# Reading the interface between a minibinder and a TIGR03066 family protein

The target is a TIGR03066 family protein from Gemmataceae. The site lies mostly on its strands, where phenylalanines sit among threonines, glutamines and charged side chains, many of them arginines.

Target sequence: MKRFAAVVIALAVVGIARAEEKANPTGTWKWTTEFGGKKRETTLKLKLEGDKLTGSMPGRQNTETKIENGTFKNGEVSFTVTREFQGNKVTSKYTAKITGDTMKGTIETERDGKTQKRDFEAKRATD

The binder has 72 residues and meets the site with two helices. It starts as: SNEEVEELKQEIKEIMSYIFMLMQMYMSARAQRAQAGGAQAEELAEEEEELEQEIMELLAELMKKLKKLAQQ

Predicted complex (target, then binder):
């Protein structure tokens, strides 16, 4: 005598567990910004090793900006990127949720004691 | 609400201020590259590209906020 209720419960438990395990920050992520008919693509490479999230934003040949203070918890990545332009340091904090192949969140940039916040949405890429 | 409108206006002002600063740095990097050669020219070209990327992202966000303000 099979009990269909036991099968339904087992499938639901597997489905819940699979949903919680689907978020994976490791990989290459890309998003495109368009203004005035021009498009530019930003690339972000992330790697999760245990509890430590590392990564970089590649630039032109042989240049990379490494991320700092990377974390991944409850499907959410958080990290900072510091750039320097002519002696001026600009720190941006990224906070985003990962759902499958989509990373959606905000960038908060601090300069001169002021902050600016903007949205971004990245897609997982193959390389 | 009036508070939401004032916050949006303040955010727009702050984004515009930041864009202006980055554009000045971009123009400075371009001027320096015109005088540079070799490895220095390549470093300045990378700085220009990074500044342009940031400026474009902020301009896109500025347009979103301006559209939102116009709908108020």
């Amino acid at each position: 005598m099979k009990r269909f209720a036991a099968v339904v419960i087992a499938l639901a438990v597997v489905g819940i567990a699979r949903a919680e395990e689907k978020a994976n920050p490791t990989g290459t992520w890309k998003w495109t910004t368009e203004f005035g008919g021009k498009k530019r693509e930003t690339t972000l490479k992330l790697k999760l090793e245990g509890d430590k999230l590392t990564g970089s934003m590649p630039g032109r040949q042989n240049t990379e900006t490494k991320i700092e203070n990377g974390t991944f918890k409850n499907g959410e990545v958080s990290f900072t990127v510091t750039r320097e332009f002519q002696g001026n340091k600009v720190t941006s904090k990224y906070t985003a949720k990962i759902t499958g192949d989509t990373m959606k969140g905000t960038i908060e940039t601090e300069r001169d004691g002021k902050t600016q916040k903007r949205d971004f949405e990245a897609k997982r890429a193959t390389d | 609400s009036n508070e939401e409108v004032e916050e949006l206006k303040q955010e727009i002002k702050e984004i515009m201020s930041y864009i202006f600063m980055l554009m000045q740095m971009y123009m400075s990097a371009r001027a320096q590259r015109a005088q540079a050669g070799g490895a220095q020219a390549e470093e300045l070209a990378e700085e220009e590209e990074e500044l342009e990327q940031e400026i474009m992202e902020l301009l896109a966000e500025l347009m979103k906020k301006l559209k939102k303000l116009a709908q108020q």

Every structure and binding effect described here is predicted by computer, not measured. Each mutant is made from the best design so far and compared with it, and all substitutions are in the binder.

## Across both helices

What does A29N/Q53K/M63Q do? Binder Ala29 only grazes target Gln86, Gln53 lies against target Arg40 and hydrogen-bonds to Thr42, and Met63 rests on target Phe35. Predicted binding is far weaker, and the mutant cannot be placed reliably on the target. A lysine beside Arg40 may be repelled, and glutamine may suit an aromatic ring less than methionine does, but the three effects cannot be separated.

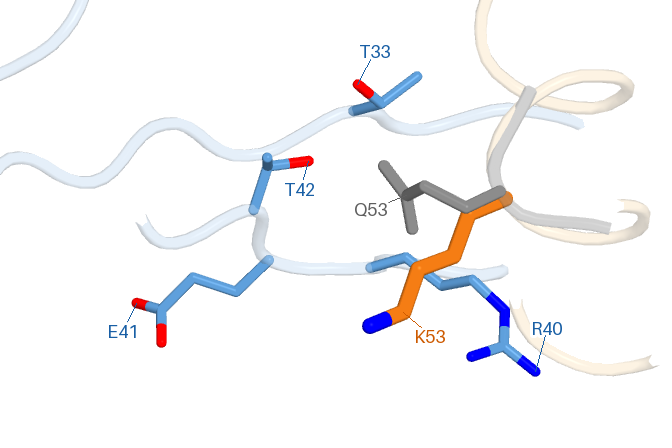
Q53K laid onto the earlier pose, with the old side chain gray, the new one orange, and target residues including Arg40 and Thr42 blue. Throughout, dashed lines are the polar contacts of just the one model drawn; the text follows the consensus of the predictions, so the two can differ.

How does Y18G/L22I/E61Q fare? Binder Tyr18 lies against target Thr109 and Arg111, Leu22 has no consistent partner, and Glu61 touches target Arg118. The result is a large predicted loss, with no trustworthy bound arrangement. Glycine removes a whole ring and tends to destabilize helices, making it a plausible cause, though the other substitutions may contribute.

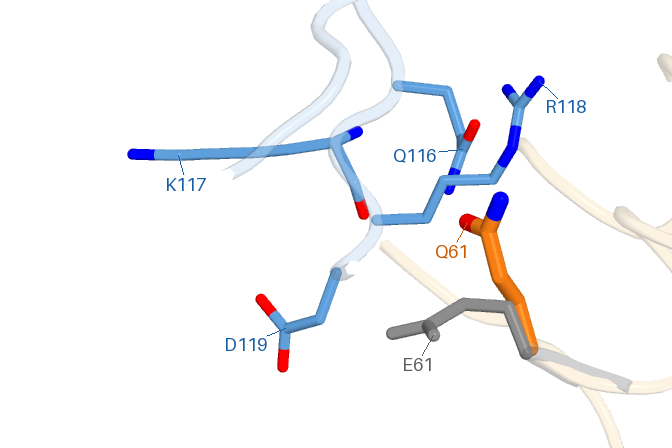
E61Q laid onto the earlier pose, beside target Gln116 through Asp119.

Does it matter if E43D shortens binder Glu43, which has no lasting contact with the target? Predicted binding is about the same, so the starting design stays. Asp43 also lacks a partner, and keeping the charge at such a position probably disturbs little.

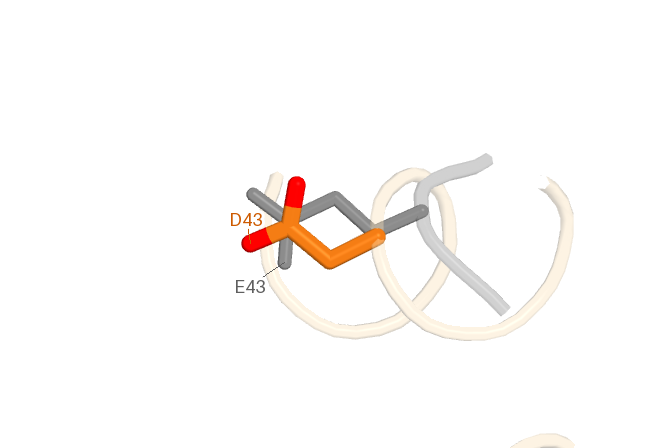
E43D, with no target residue near enough to be drawn.

What about E49L/E54G/L58F? Binder Glu49 forms salt bridges with target Arg40 and Arg60, Glu54 pairs with target Arg118, and Leu58 brushes target Gln116 and Arg118. The mutant is level by the score and is not kept. Those salt bridges vanish, but Phe58 settles against Gln116 and Arg118, and binder Glu43 pairs with target Arg60. Gains and losses may cancel.

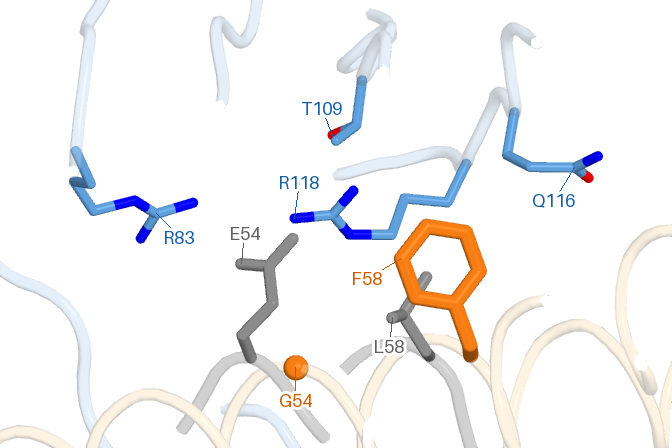
L58F and E54G near target Arg83, Thr109, Gln116 and Arg118.

## Target Gln116, Phe35 and Gln86

Binder Ile15 leans on target Gln116, so what follows when I15T makes it smaller and polar? Predicted binding is stronger, and the substitution is carried forward. Thr15 still touches Gln116 and now hydrogen-bonds to it, while binder Ser17 gains a hydrogen bond to target Arg111. The likely advantage is that a hydroxyl can engage glutamine's amide in a way that a hydrocarbon cannot.

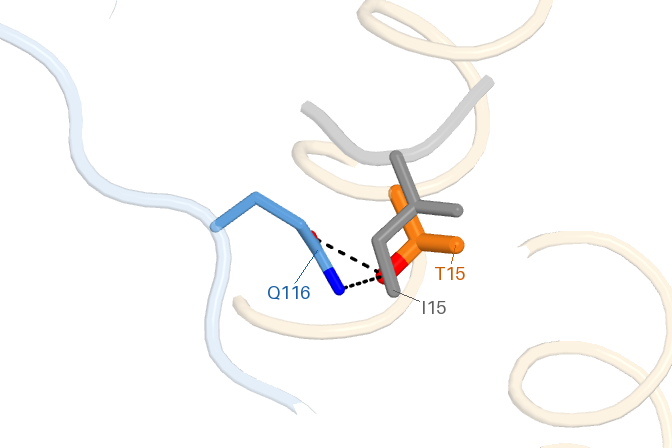
I15T beside target Gln116.

What happens when L59K puts a charge where binder Leu59 meets target Phe35? This mutant is expected to be a weaker binder and is set aside. Lys59 still lies against the ring, but binder Ser17 loses its bond to target Arg111 and binder Leu58 leaves target Arg118. The cost may be indirect, since the local contact does not explain it.

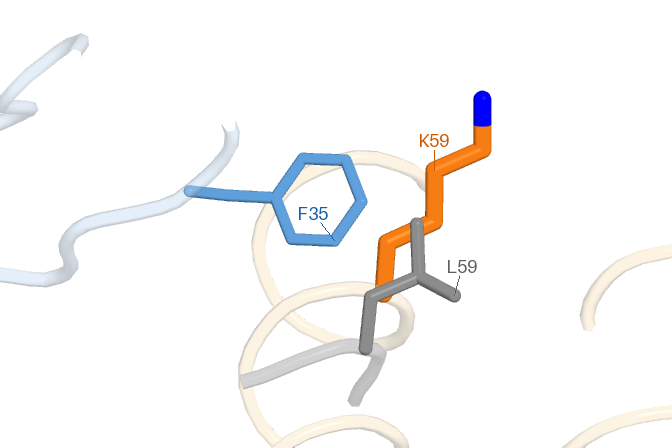
L59K beside target Phe35.

Binder Tyr18 now touches target Val90, Thr109, Arg111 and Gln116. What comes of removing its hydroxyl with Y18F? There is a large predicted gain, making this the best design so far. Phe18 keeps Thr109 and Gln116 and trades the others for target Glu110, Lys114 and Thr115, while binder Ser28 and Ala29 close up on target Gln86. With no hydroxyl needing water or a partner, the ring can probably nestle better against these strands.

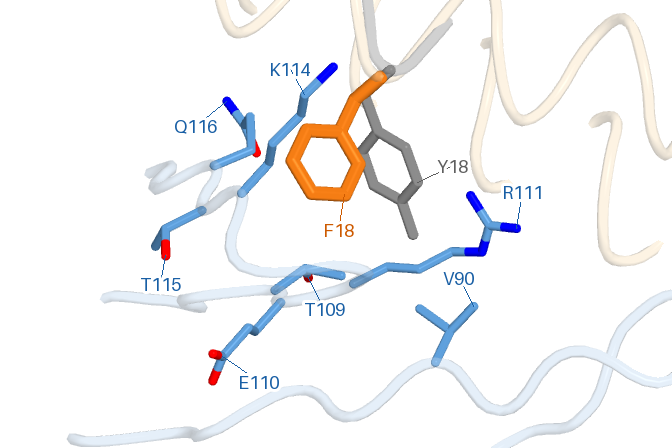
Y18F among target Val90, Thr109 through Arg111, and Lys114 through Gln116.

How does S28Q affect a spot where binder Ser28 both touches and hydrogen-bonds to target Gln86? Predicted binding hardly changes, and serine stays. Gln28 keeps the contact without the hydrogen bond, suggesting that this bond contributes little.

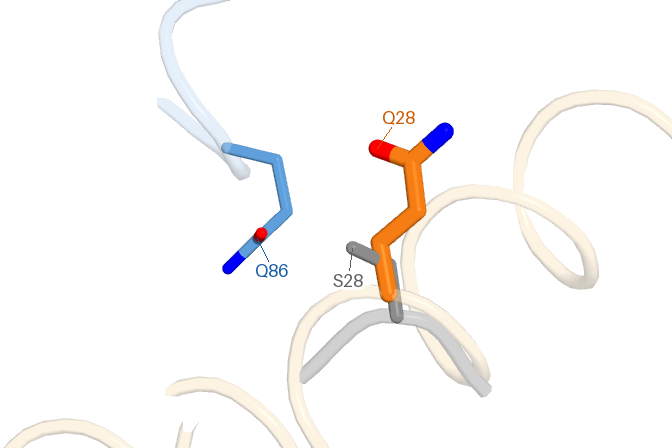
S28Q beside target Gln86.

What if M63A trims binder Met63, which rests on target Phe35? The two designs are about equal by the score, and methionine is retained. Ala63 scarcely reaches the ring, so this particular contact appears dispensable.

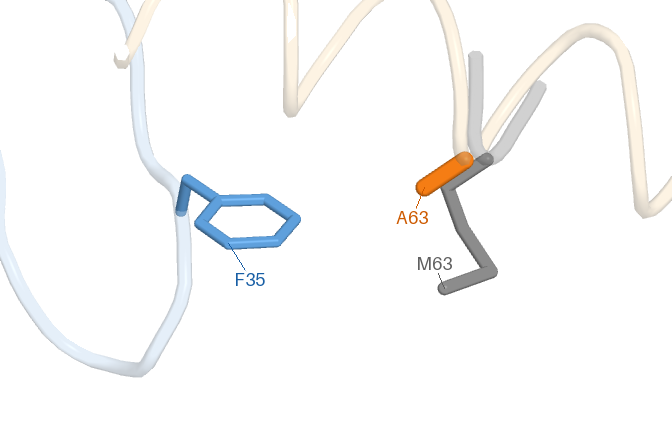
M63A beside target Phe35.

How does F18K fare, replacing the binder ring that sits among target Thr109, Glu110, Lys114, Thr115 and Gln116? The mutant is expected to be a far weaker binder, and no dependable pose emerges. Lysine lacks the broad, flat surface that seems to fit here, and its charge may be unwelcome near target Arg111 and Lys114.

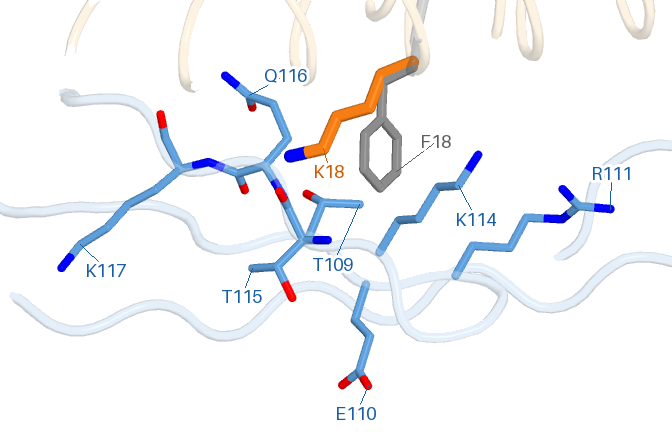
F18K laid onto the earlier pose, among target Thr109 through Arg111 and Lys114 through Lys117.

## From target Phe85 across to Arg40

What does S28A/E46S/E47F do? Binder Ser28 hydrogen-bonds to target Gln86, and Glu46 touches target Arg60 and bonds to Gln61. Binder Glu47 lies against target Arg60, Phe85 and Gln86, bonding to both the side chain and backbone of Gln86. Predicted binding is much weaker. The binder sits differently, with Ala28 out of contact, Ser46 on target Thr63 and Phe47 on target Arg83, and binder Glu50 loses its salt bridge to Arg60. Dismantling this polar network probably explains the loss, though no single substitution can be blamed.

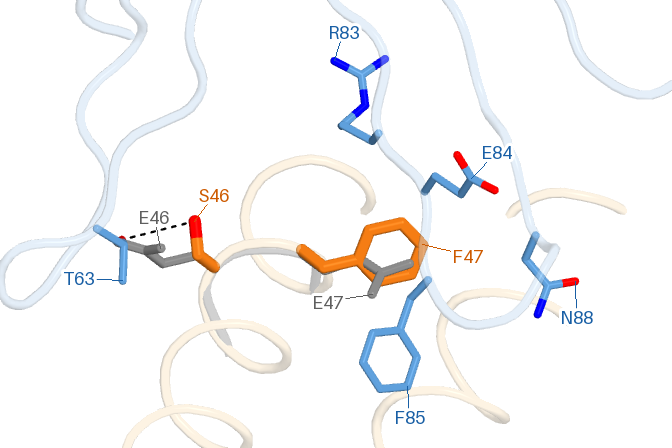
E47F and E46S, with the old binder laid onto the new pose, near target Thr63, Arg83 and Phe85.

Binder Met25 touches target Asn88 and Arg111, so what does a ring do there in M25F? The mutant is superior by the score and becomes the best design so far. Phe25 lies against target Phe85, Gln86 and Asn88, and binder Phe18 picks up Arg111. Contact between the Phe25 and Phe85 rings plausibly buries more nonpolar surface.

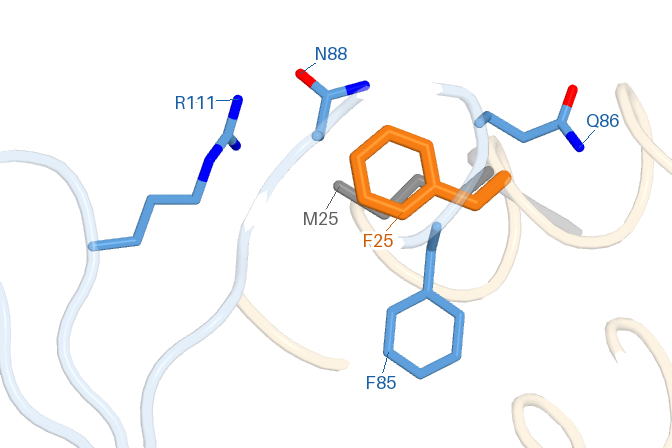
M25F among target Phe85, Gln86, Asn88 and Arg111.

How does L59K behave in this background, where binder Leu59 still meets target Phe35? Predicted binding is essentially unchanged, and leucine stays. Lys59 keeps the contact, presumably through its hydrocarbon stem, and this time nothing is lost elsewhere. The effect of a substitution appears to depend on the design around it.

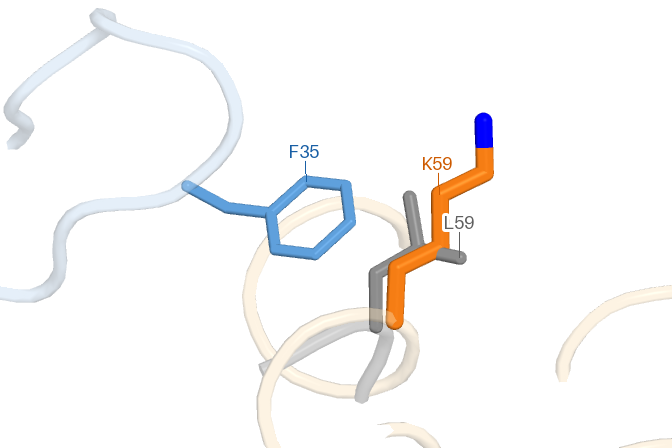
L59K next to target Phe35.

What follows from E43P/Q53F/A60F? Binder Glu43 now touches target Arg60 and Gln61, Gln53 contacts target Arg40 and hydrogen-bonds to Thr42, and Ala60 skims target Thr33 through Phe35. The predicted loss is large. Pro43 has no stable contact, Phe53 lies along target Lys38 through Arg40 without the Thr42 bond, and Phe60 only grazes Phe35. Binder Glu47 and Glu50 also stop nestling against Arg60. Proline may distort the helix, or the new rings may fit poorly.

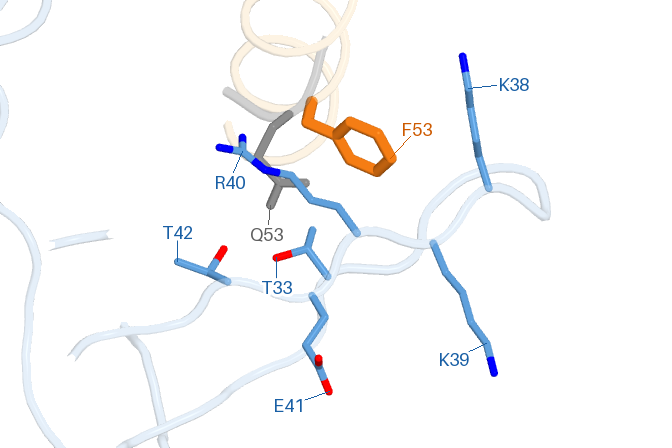
Q53F near target Thr33 and Lys38 through Thr42.

Binder Glu54 forms salt bridges with target Arg83 and Arg118. What happens when E54M removes its charge? There is no clear predicted gain or loss, and glutamate remains. Met54 finds target Phe85, and binder Glu47 gains a salt bridge to target Arg60, which together may offset the missing pairs.

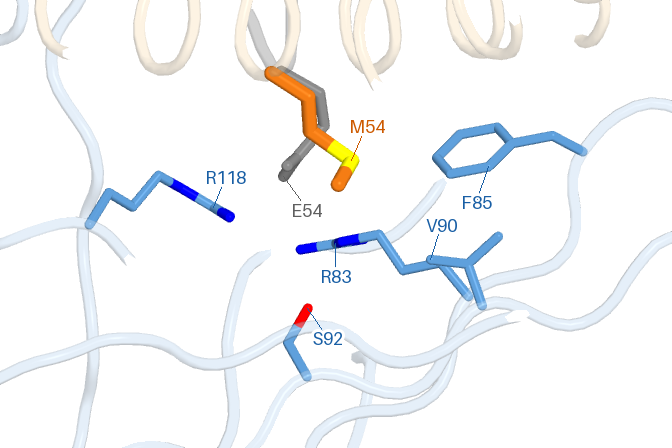
E54M near target Arg83, Phe85, Val90 and Arg118.

With Phe25 now in the binder, what does S28Q do where Ser28 hydrogen-bonds to target Gln86? The mutant is expected to bind about as well and is not adopted. Gln28 again touches Gln86 without bonding to it, so either side chain seems acceptable.

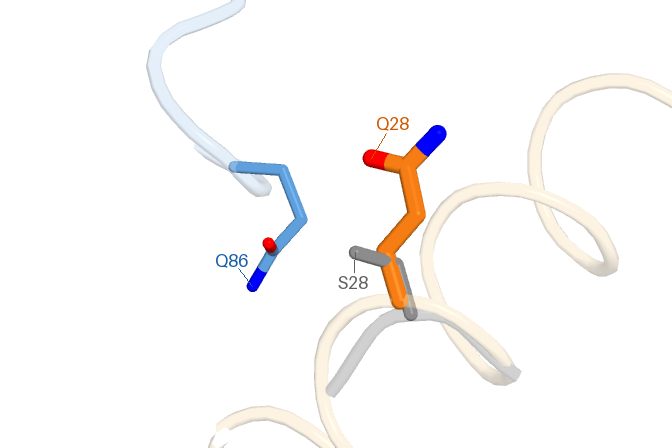
S28Q next to target Gln86.

How does L22F/Q53N/L59K compare? Binder Leu22 just brushes target Phe85, Gln53 contacts target Arg40 and Thr42, and Leu59 rests on target Phe35. Predicted binding is stronger, and all three substitutions are carried forward. Phe22 presses against Phe85 and target Val90, Asn53 keeps Arg40 but gives up the Thr42 hydrogen bond, and Lys59 stays on Phe35. The added aromatic contact is a likely source of the gain, although no mutant tests it alone.

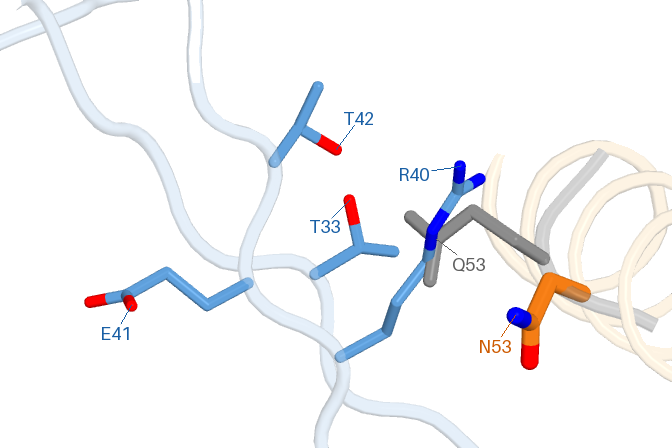
Q53N near target Thr33, Arg40, Glu41 and Thr42.

## Target Arg118 and Arg60

Binder Glu61 lies against target Arg118, so what does the uncharged side chain of E61V do? Predicted binding stays much the same, and the substitution is not kept. Val61 touches Arg118 too, which suggests that charge matters little at this position.

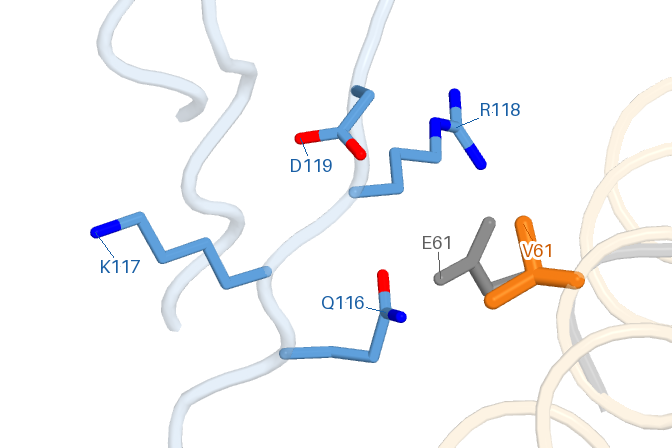
E61V beside target Gln116 through Asp119.

What does reversing a charge with E47R do, where binder Glu47 touches target Arg60, Phe85 and Gln86 and hydrogen-bonds to Gln86? The mutant is inferior by the score and is dropped. Arg47 retains only Phe85, binder Phe25 leaves Gln86, and binder Glu50 loses its salt bridge to Arg60. Arginine cannot accept hydrogen bonds as glutamate does, and it probably repels Arg60.

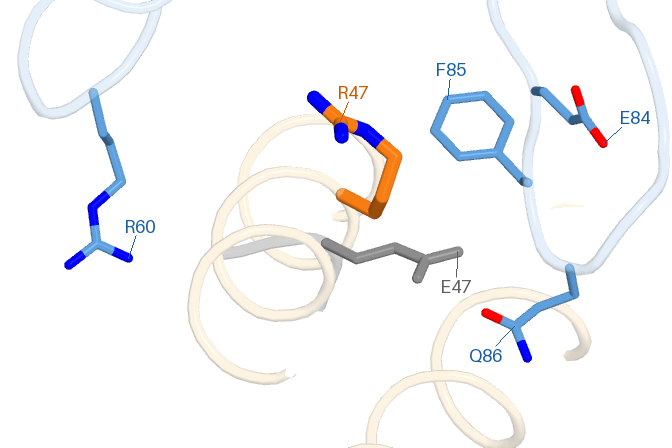
E47R near target Arg60 and Glu84 through Gln86.

## The interface as a whole

The best design overall carries I15T/Y18F/L22F/M25F/Q53N/L59K, and its predicted binding is far stronger than that of the start, with a confidently modelled interface. Its sequence is: SNEEVEELKQEIKETMSFIFMFMQFYMSARAQRAQAGGAQAEELAEEEEELENEIMELKAELMKKLKKLAQQ

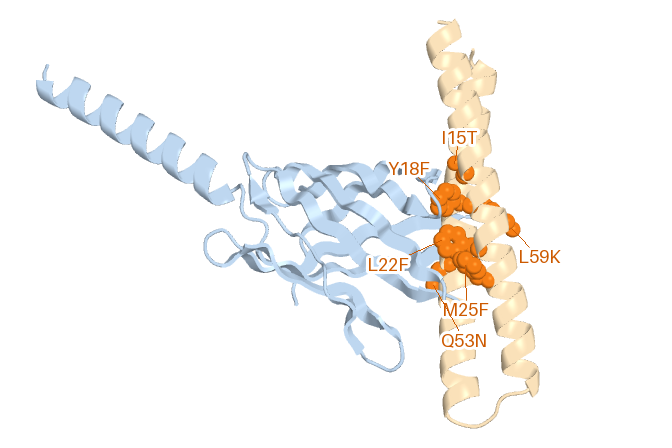
The whole final complex, with the target pale blue, the binder pale orange, and side chains that differ from the start as orange spheres.

On the binder's first helix, the predictions favor aromatic rings and a well-placed hydroxyl. Phenylalanine at position 18, against the target strands bearing Thr109 and Gln116, has the strongest support. Phenylalanine at 25, and probably at 22, suits target Phe85, while threonine at 15 offers a hydrogen bond to target Gln116.

On the second helix, they favor glutamate at 47 for target Gln86, probably supported by binder Glu46 and Glu50 around target Arg60 and Gln61. Binder Met56, Lys59, Ala60 and Met63 cover target Phe35 with hydrocarbon, although position 63 tolerates alanine. Binder positions 28, 54 and 61 also accept the single substitutions tried, so not every hydrogen bond or salt bridge needs preserving.

The predictions argue against lysine at binder position 18 and arginine at 47. Less certainly, because these changes come only in combination, they also disfavor glycine at 18, proline at 43, lysine or phenylalanine at 53, and removing the acids at 46 and 47 together.